# Varying a minibinder against the antitoxin HicB

The target is the antitoxin HicB from Microbacteriaceae: MIRKLEATAIRDGKWWFIQIPELDTVGQARRISEIDDAAHEVAALWLNVDPSEVEVSVTVLIPDDVKSLWSVANEQESTAREAVKEAARLRREAVRMLADRGITQRDSARLLGLSTQRVNQLTHS

The starting binder: SEEDVDELVDELLEKLKEEPDKSGKYIREKFDEAKKRGFSGEEFAEFARKFIRRAGEEELDGYKYAGKFAIGKVKKYSGISLEEEFKEVLQ

All structures and shifts in binding described here come from computation, not measurement.

## G62F and Y65F

The starting binder has no reliable pose, so the contacts of its loop residue G62 and helix 4 residue Y65 are unknown. Would phenylalanine at both make it better?

Probably not; it looks worse. This variant cannot be placed reliably either, leaving the drop unexplained. The start remains the incumbent, our best design so far.

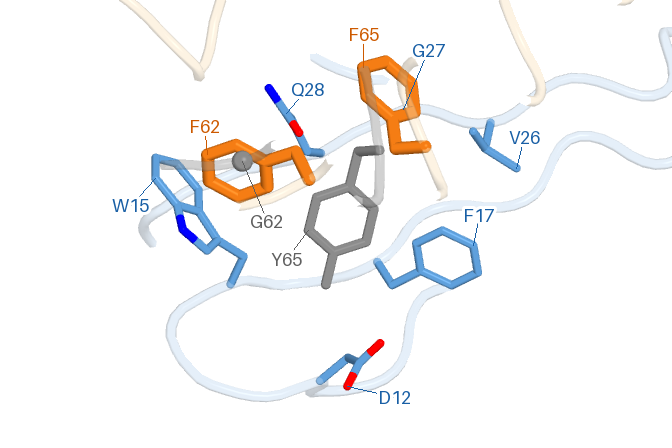
G62F and Y65F, with old side chains gray, new ones orange, and target residues, including W15, F17 and Q28, blue. Throughout, dashed lines are the polar contacts of just the one model drawn; the description keeps to bonds found in a majority of the models.

## D61Q

Binder loop residue D61 also has no known partners. Were it a neutral glutamine, how would the binder fare?

Likely worse than the incumbent. There is still no dependable pose to show why.

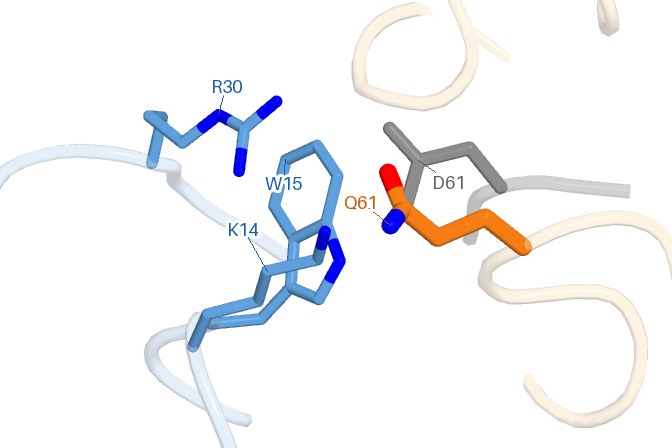
D61Q beside target K14, W15 and R30.

## G24M and Y65A

What's the verdict on enlarging binder G24, in helix 2, to methionine while trimming Y65 to alanine? Neither has known contacts.

Favorable: predicted binding is stronger, and this becomes the incumbent. A credible pose appears, with M24 against target G27 and V42, and A65 against target F17 and Q28. Methionine may fill a gap while alanine lets helix 4 approach the target's strands, but neither change can be credited alone.

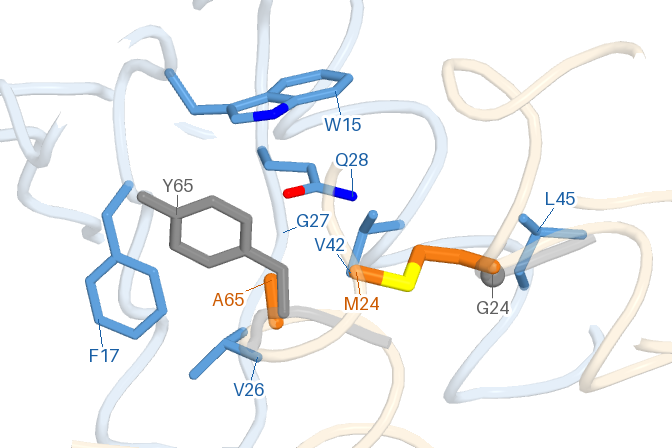
G24M and Y65A among target F17, G27, Q28 and V42.

## S23L

Binder S23, in helix 2, hydrogen-bonds to target Q28. Does leucine here disrupt association?

Yes, the prediction worsens, and the pose becomes uncertain. Leucine's side chain cannot hydrogen-bond and may be too bulky for this polar spot.

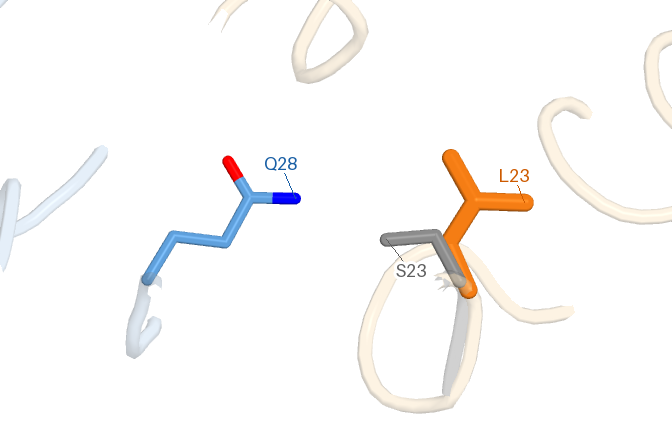
S23L next to target Q28.

## K76F

Binder K76, in helix 4, hydrogen-bonds to the backbone of target W46. Which way does binding move with phenylalanine?

Downward, in the prediction. No clear pose remains; perhaps the rigid ring fits poorly where a flexible chain lay.

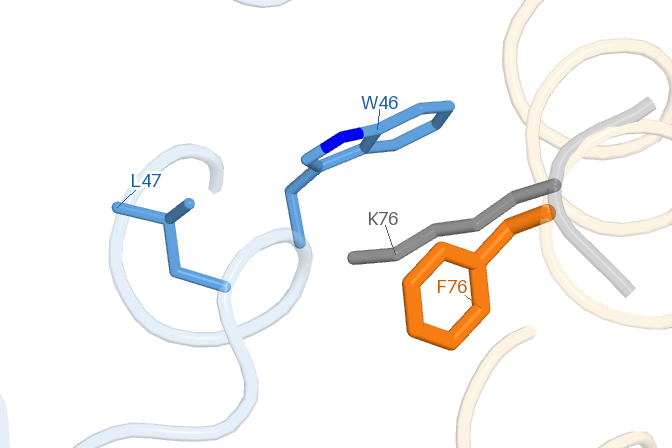
K76F near target W46 and L47.

## R28V and F69H

Binder R28, in helix 2, rests on target L45 and hydrogen-bonds to N48. Binder F69, in helix 4, touches target V42 and W46. Would valine and histidine, respectively, make the binder better?

Probably not; it looks far worse, with no trustworthy pose. Valine has less reach, and histidine brings polarity to a greasy patch. Either or both could be responsible.

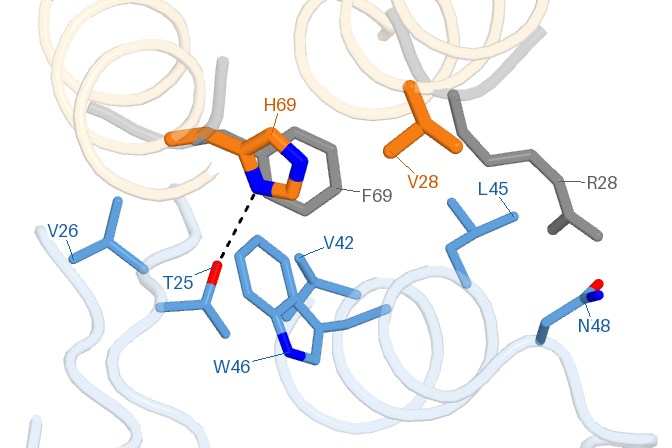
R28V and F69H with target V42, L45, W46 and N48.

## P20L

Binder loop residue P20 lies against target W15. Were it leucine, how would the binder fare?

Likely far worse than the incumbent, and its placement becomes doubtful. Proline's ring probably both stiffens the loop and sits snugly on the tryptophan.

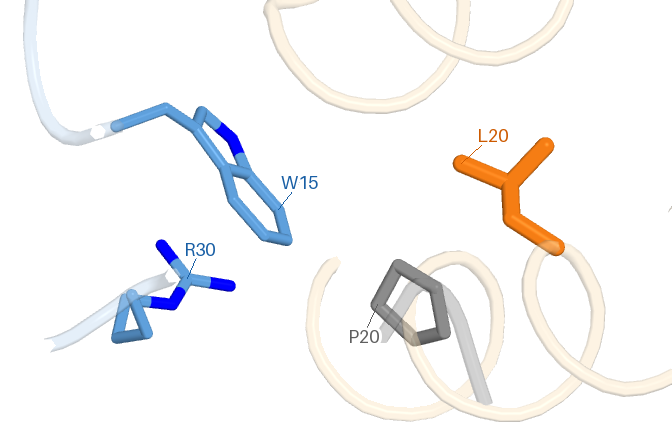
P20L, laid onto the earlier design's pose, near target W15 and R30.

## G62W and K73I

Binder G62 hydrogen-bonds through its backbone to target Q28, while K73, in helix 4, touches target W46. What's the verdict on tryptophan at 62 with isoleucine at 73?

Indifferent: no real change is predicted, so the incumbent stays. Both contacts survive, W62 reaches target W15, and binder M24 and R28 gain contacts, but binder D61 loses a salt bridge to target K14. The gains and the loss may cancel.

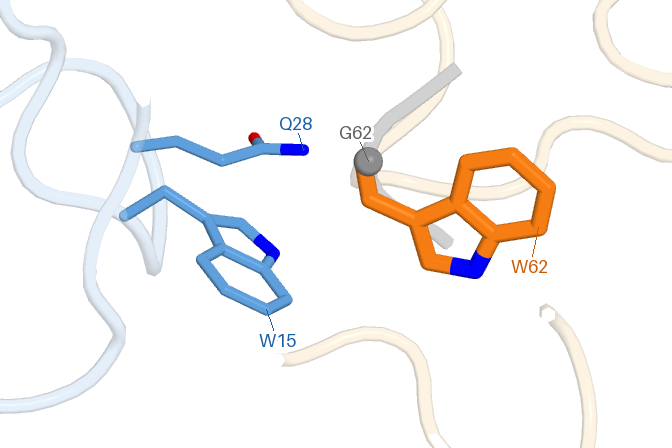
G62W beside target W15 and Q28.

## F69Y

Binder F69 sits on target V42 and W46. Does adding a hydroxyl, to make tyrosine, disrupt association?

Yes, severely, according to the prediction, and no reliable pose survives. This nonpolar patch may offer the hydroxyl neither room nor a hydrogen-bond partner.

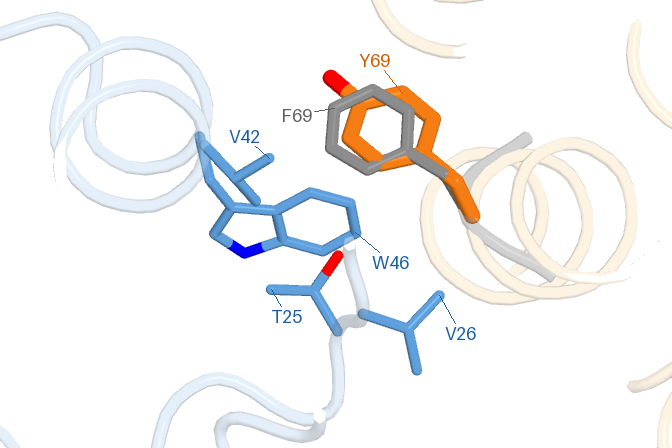
F69Y with target T25, V26, V42 and W46.

## K73L

Binder K73 leans on target W46. Which way does binding move with leucine?

Upward: predicted binding improves, giving a new incumbent. L73 keeps that contact, while binder M24 gains target Q28 and binder R28 hydrogen-bonds to the backbone of target L45. An uncharged, greasy chain plausibly suits the tryptophan. The earlier isoleucine variant may have been limited by that residue's different shape or by G62W.

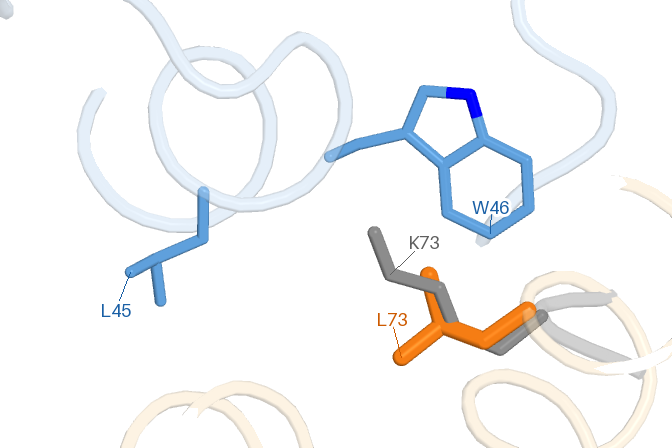
K73L beside target L45 and W46.

## R28Y and K76D

Binder R28 touches target L45 and N48, binder K76 touches target W46, and each hydrogen-bonds to the target's backbone. Would tyrosine at 28 with aspartate at 76 be an improvement?

Probably not; it looks far worse. Both hydrogen bonds vanish, Y28 keeps only L45, D76 just grazes W46, and binder F69 loses target V42. The target helix ends here, and its exposed carbonyl oxygens may disfavor a negative neighbor, though the two changes cannot be separated.

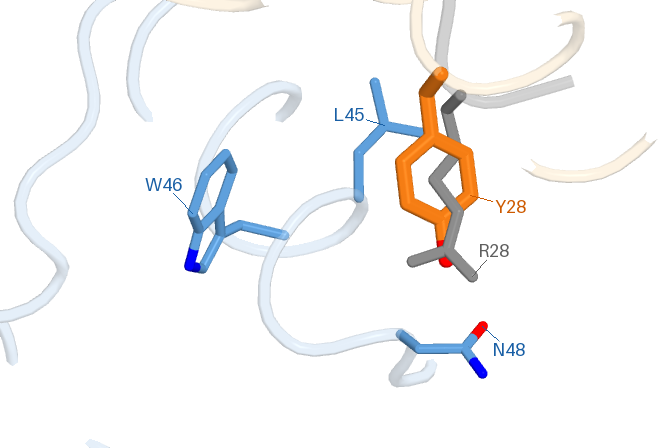
R28Y near target L45, W46 and N48.

## K76L

Binder K76 both rests on target W46 and bonds to its backbone. Were it leucine, how would the binder fare?

Likely on par with the incumbent, which stays. L76 only brushes W46, so the hydrogen bond seems dispensable, and phenylalanine's trouble was more probably its shape.

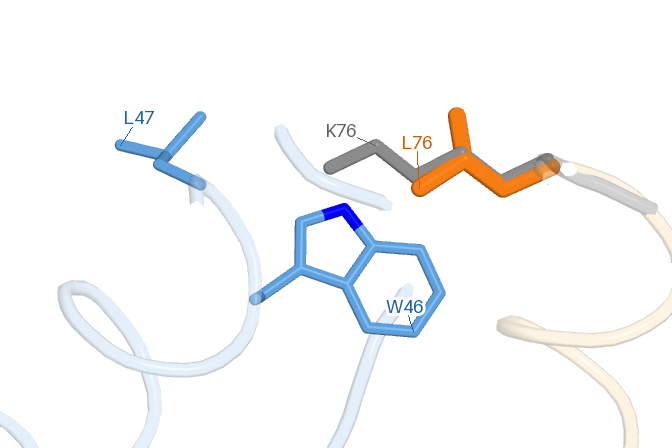
K76L near target W46 and L47.

## F69M

What's the verdict on replacing binder F69, against target V42 and W46, with methionine?

Strongly unfavorable: predicted binding is much weaker, and the pose is no longer dependable. Greasiness alone seems insufficient; the site probably needs a flat, nonpolar ring.

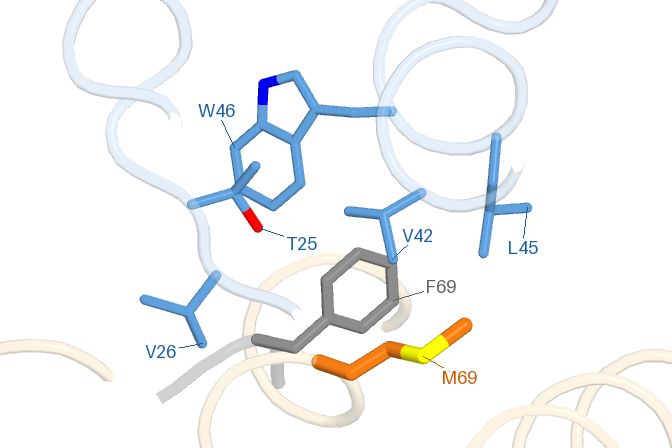
F69M among target V42, L45 and W46.

## A65E

Binder A65 nestles against target F17 and Q28. Does glutamate here disrupt association?

Yes, the modelled loss is large. E65 keeps those contacts but puts negative charge near target D12, and binder K68 slips off target F17. Repulsion and crowding are both plausible causes.

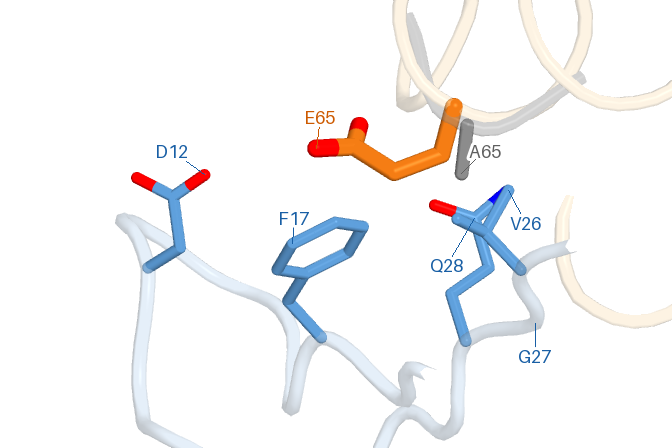
A65E with target D12, F17 and Q28.

## K68M

Binder K68, in helix 4, lies on target F17. Which way does binding move with methionine?

Neither way, by the prediction, so the incumbent holds. M68 keeps F17 and adds target V26. Lysine's hydrocarbon stem may already supply the packing that matters.

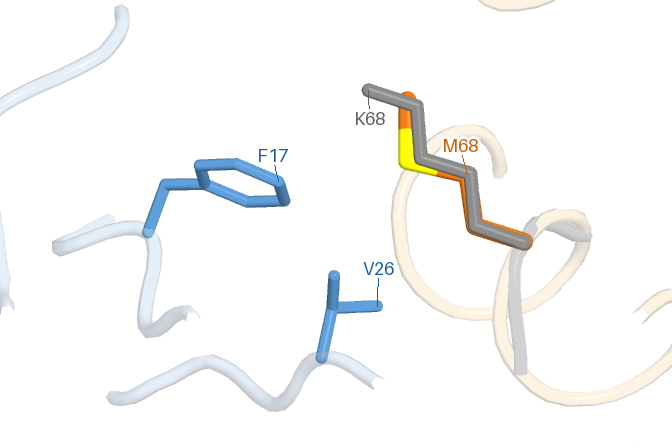
K68M beside target F17 and V26.

## R28K

Binder R28 touches target L45 and N48 and bonds to the L45 backbone. Would lysine make the binder better?

Probably, yes, and this becomes the incumbent. K28 stays on L45 and hydrogen-bonds to N48, although binder F69 loses target V42. Lysine keeps the positive charge, and its smaller tip may fit this helix end more easily.

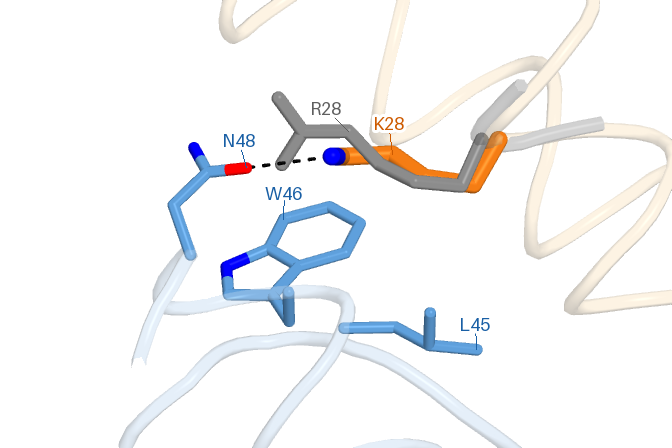
R28K with target L45, W46 and N48.

## M24Q and K28Q

Binder M24 touches target G27, Q28 and V42, while binder K28 engages target L45 and N48. Were both glutamine, how would the binder fare?

Likely worse than the incumbent. Position 24 loses target Q28, and position 28 loses its bond to N48. Elsewhere, binder G62 gives up its bond to target Q28, while binder P20 and K64 gain contacts. Added polarity at 24, lost charge at 28, or both may outweigh those gains.

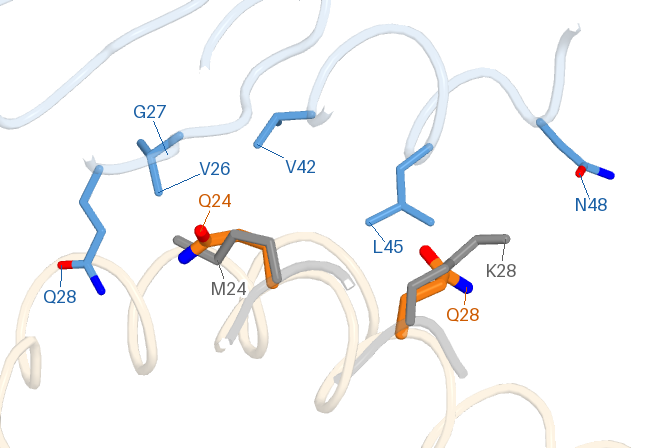
M24Q and K28Q among target G27, Q28, V42, L45 and N48.

## M24L and K28I

Binder M24 spans target G27, Q28 and V42, and binder K28 reaches target L45 and N48. What's the verdict on leucine and isoleucine, respectively?

Very unfavorable: computed binding is far weaker. L24 and binder G62 both lose target Q28, and I28 keeps only L45. These branched chains may lack the reach of the originals, and isoleucine has no polar tip, but the blame cannot be divided.

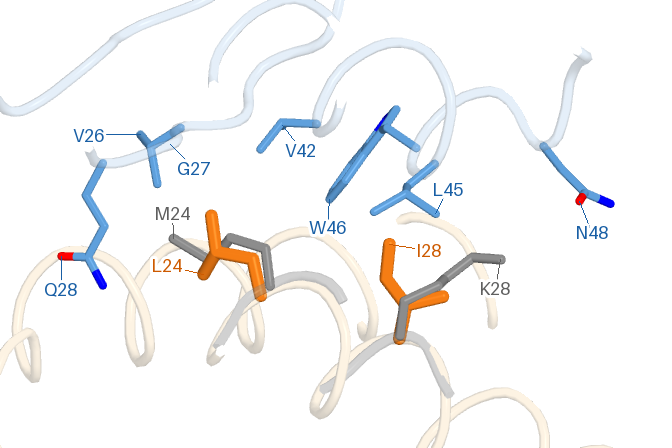
M24L and K28I among target G27, Q28, V42, L45 and N48.

## F86K

Binder F86, in helix 5, has no consistent target contact. Does lysine here disrupt association?

No, predicted association is essentially unaffected, and the incumbent stays. K86 only skims target D24. Binder K64 gains a salt bridge to target D12, while binder S23 and G62 lose their bonds to target Q28; these and other shifts may balance out.

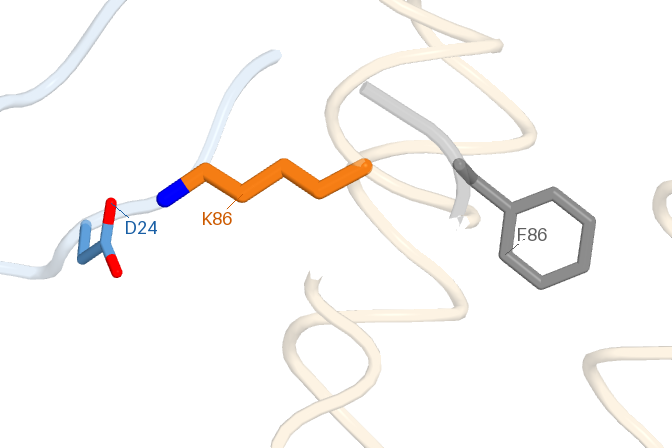
F86K near target D24, with the old binder laid onto the new pose.

## The design with G24M, R28K, Y65A and K73L

The best design overall is: SEEDVDELVDELLEKLKEEPDKSMKYIKEKFDEAKKRGFSGEEFAEFARKFIRRAGEEELDGYKAAGKFAIGLVKKYSGISLEEEFKEVLQ

It has a confidently modelled interface and is predicted to bind far better than the start.

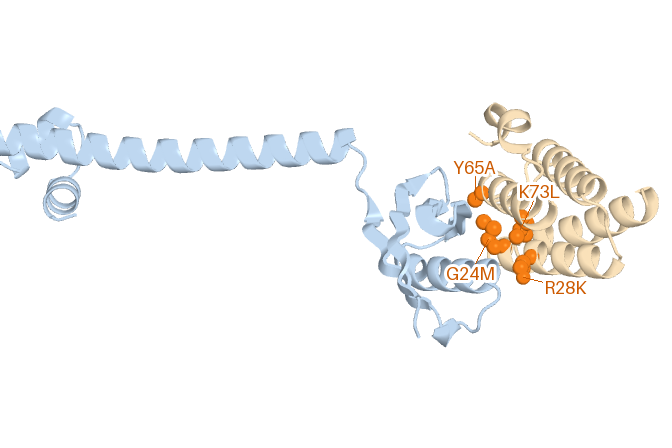
The whole final complex, target pale blue and binder pale orange, with side chains that differ from the start as orange spheres.

## What HicB wants from a binder

The predictions favor closely fitted, nonpolar packing around two target tryptophans. Target W46 takes binder F69 and L73, with phenylalanine far ahead of tyrosine or methionine at 69. Target W15 takes binder P20, where leucine fares much worse, and D61, which also forms a salt bridge with target R30 in the final model.

Along the target's strands, they favor a long, unbranched methionine at binder position 24 paired with a small alanine at 65, plus a serine at 23 that hydrogen-bonds to target Q28. Near target L45 and N48, they favor a flexible, positive side chain at binder position 28, lysine more than arginine.

Binder positions 68, 76 and 86 look more forgiving, accepting methionine, leucine and lysine, respectively. The predictions argue against negative charge at 65, near target D12, and against leucine at 23, phenylalanine at 76, or the glutamine and branched pairs at 24 and 28.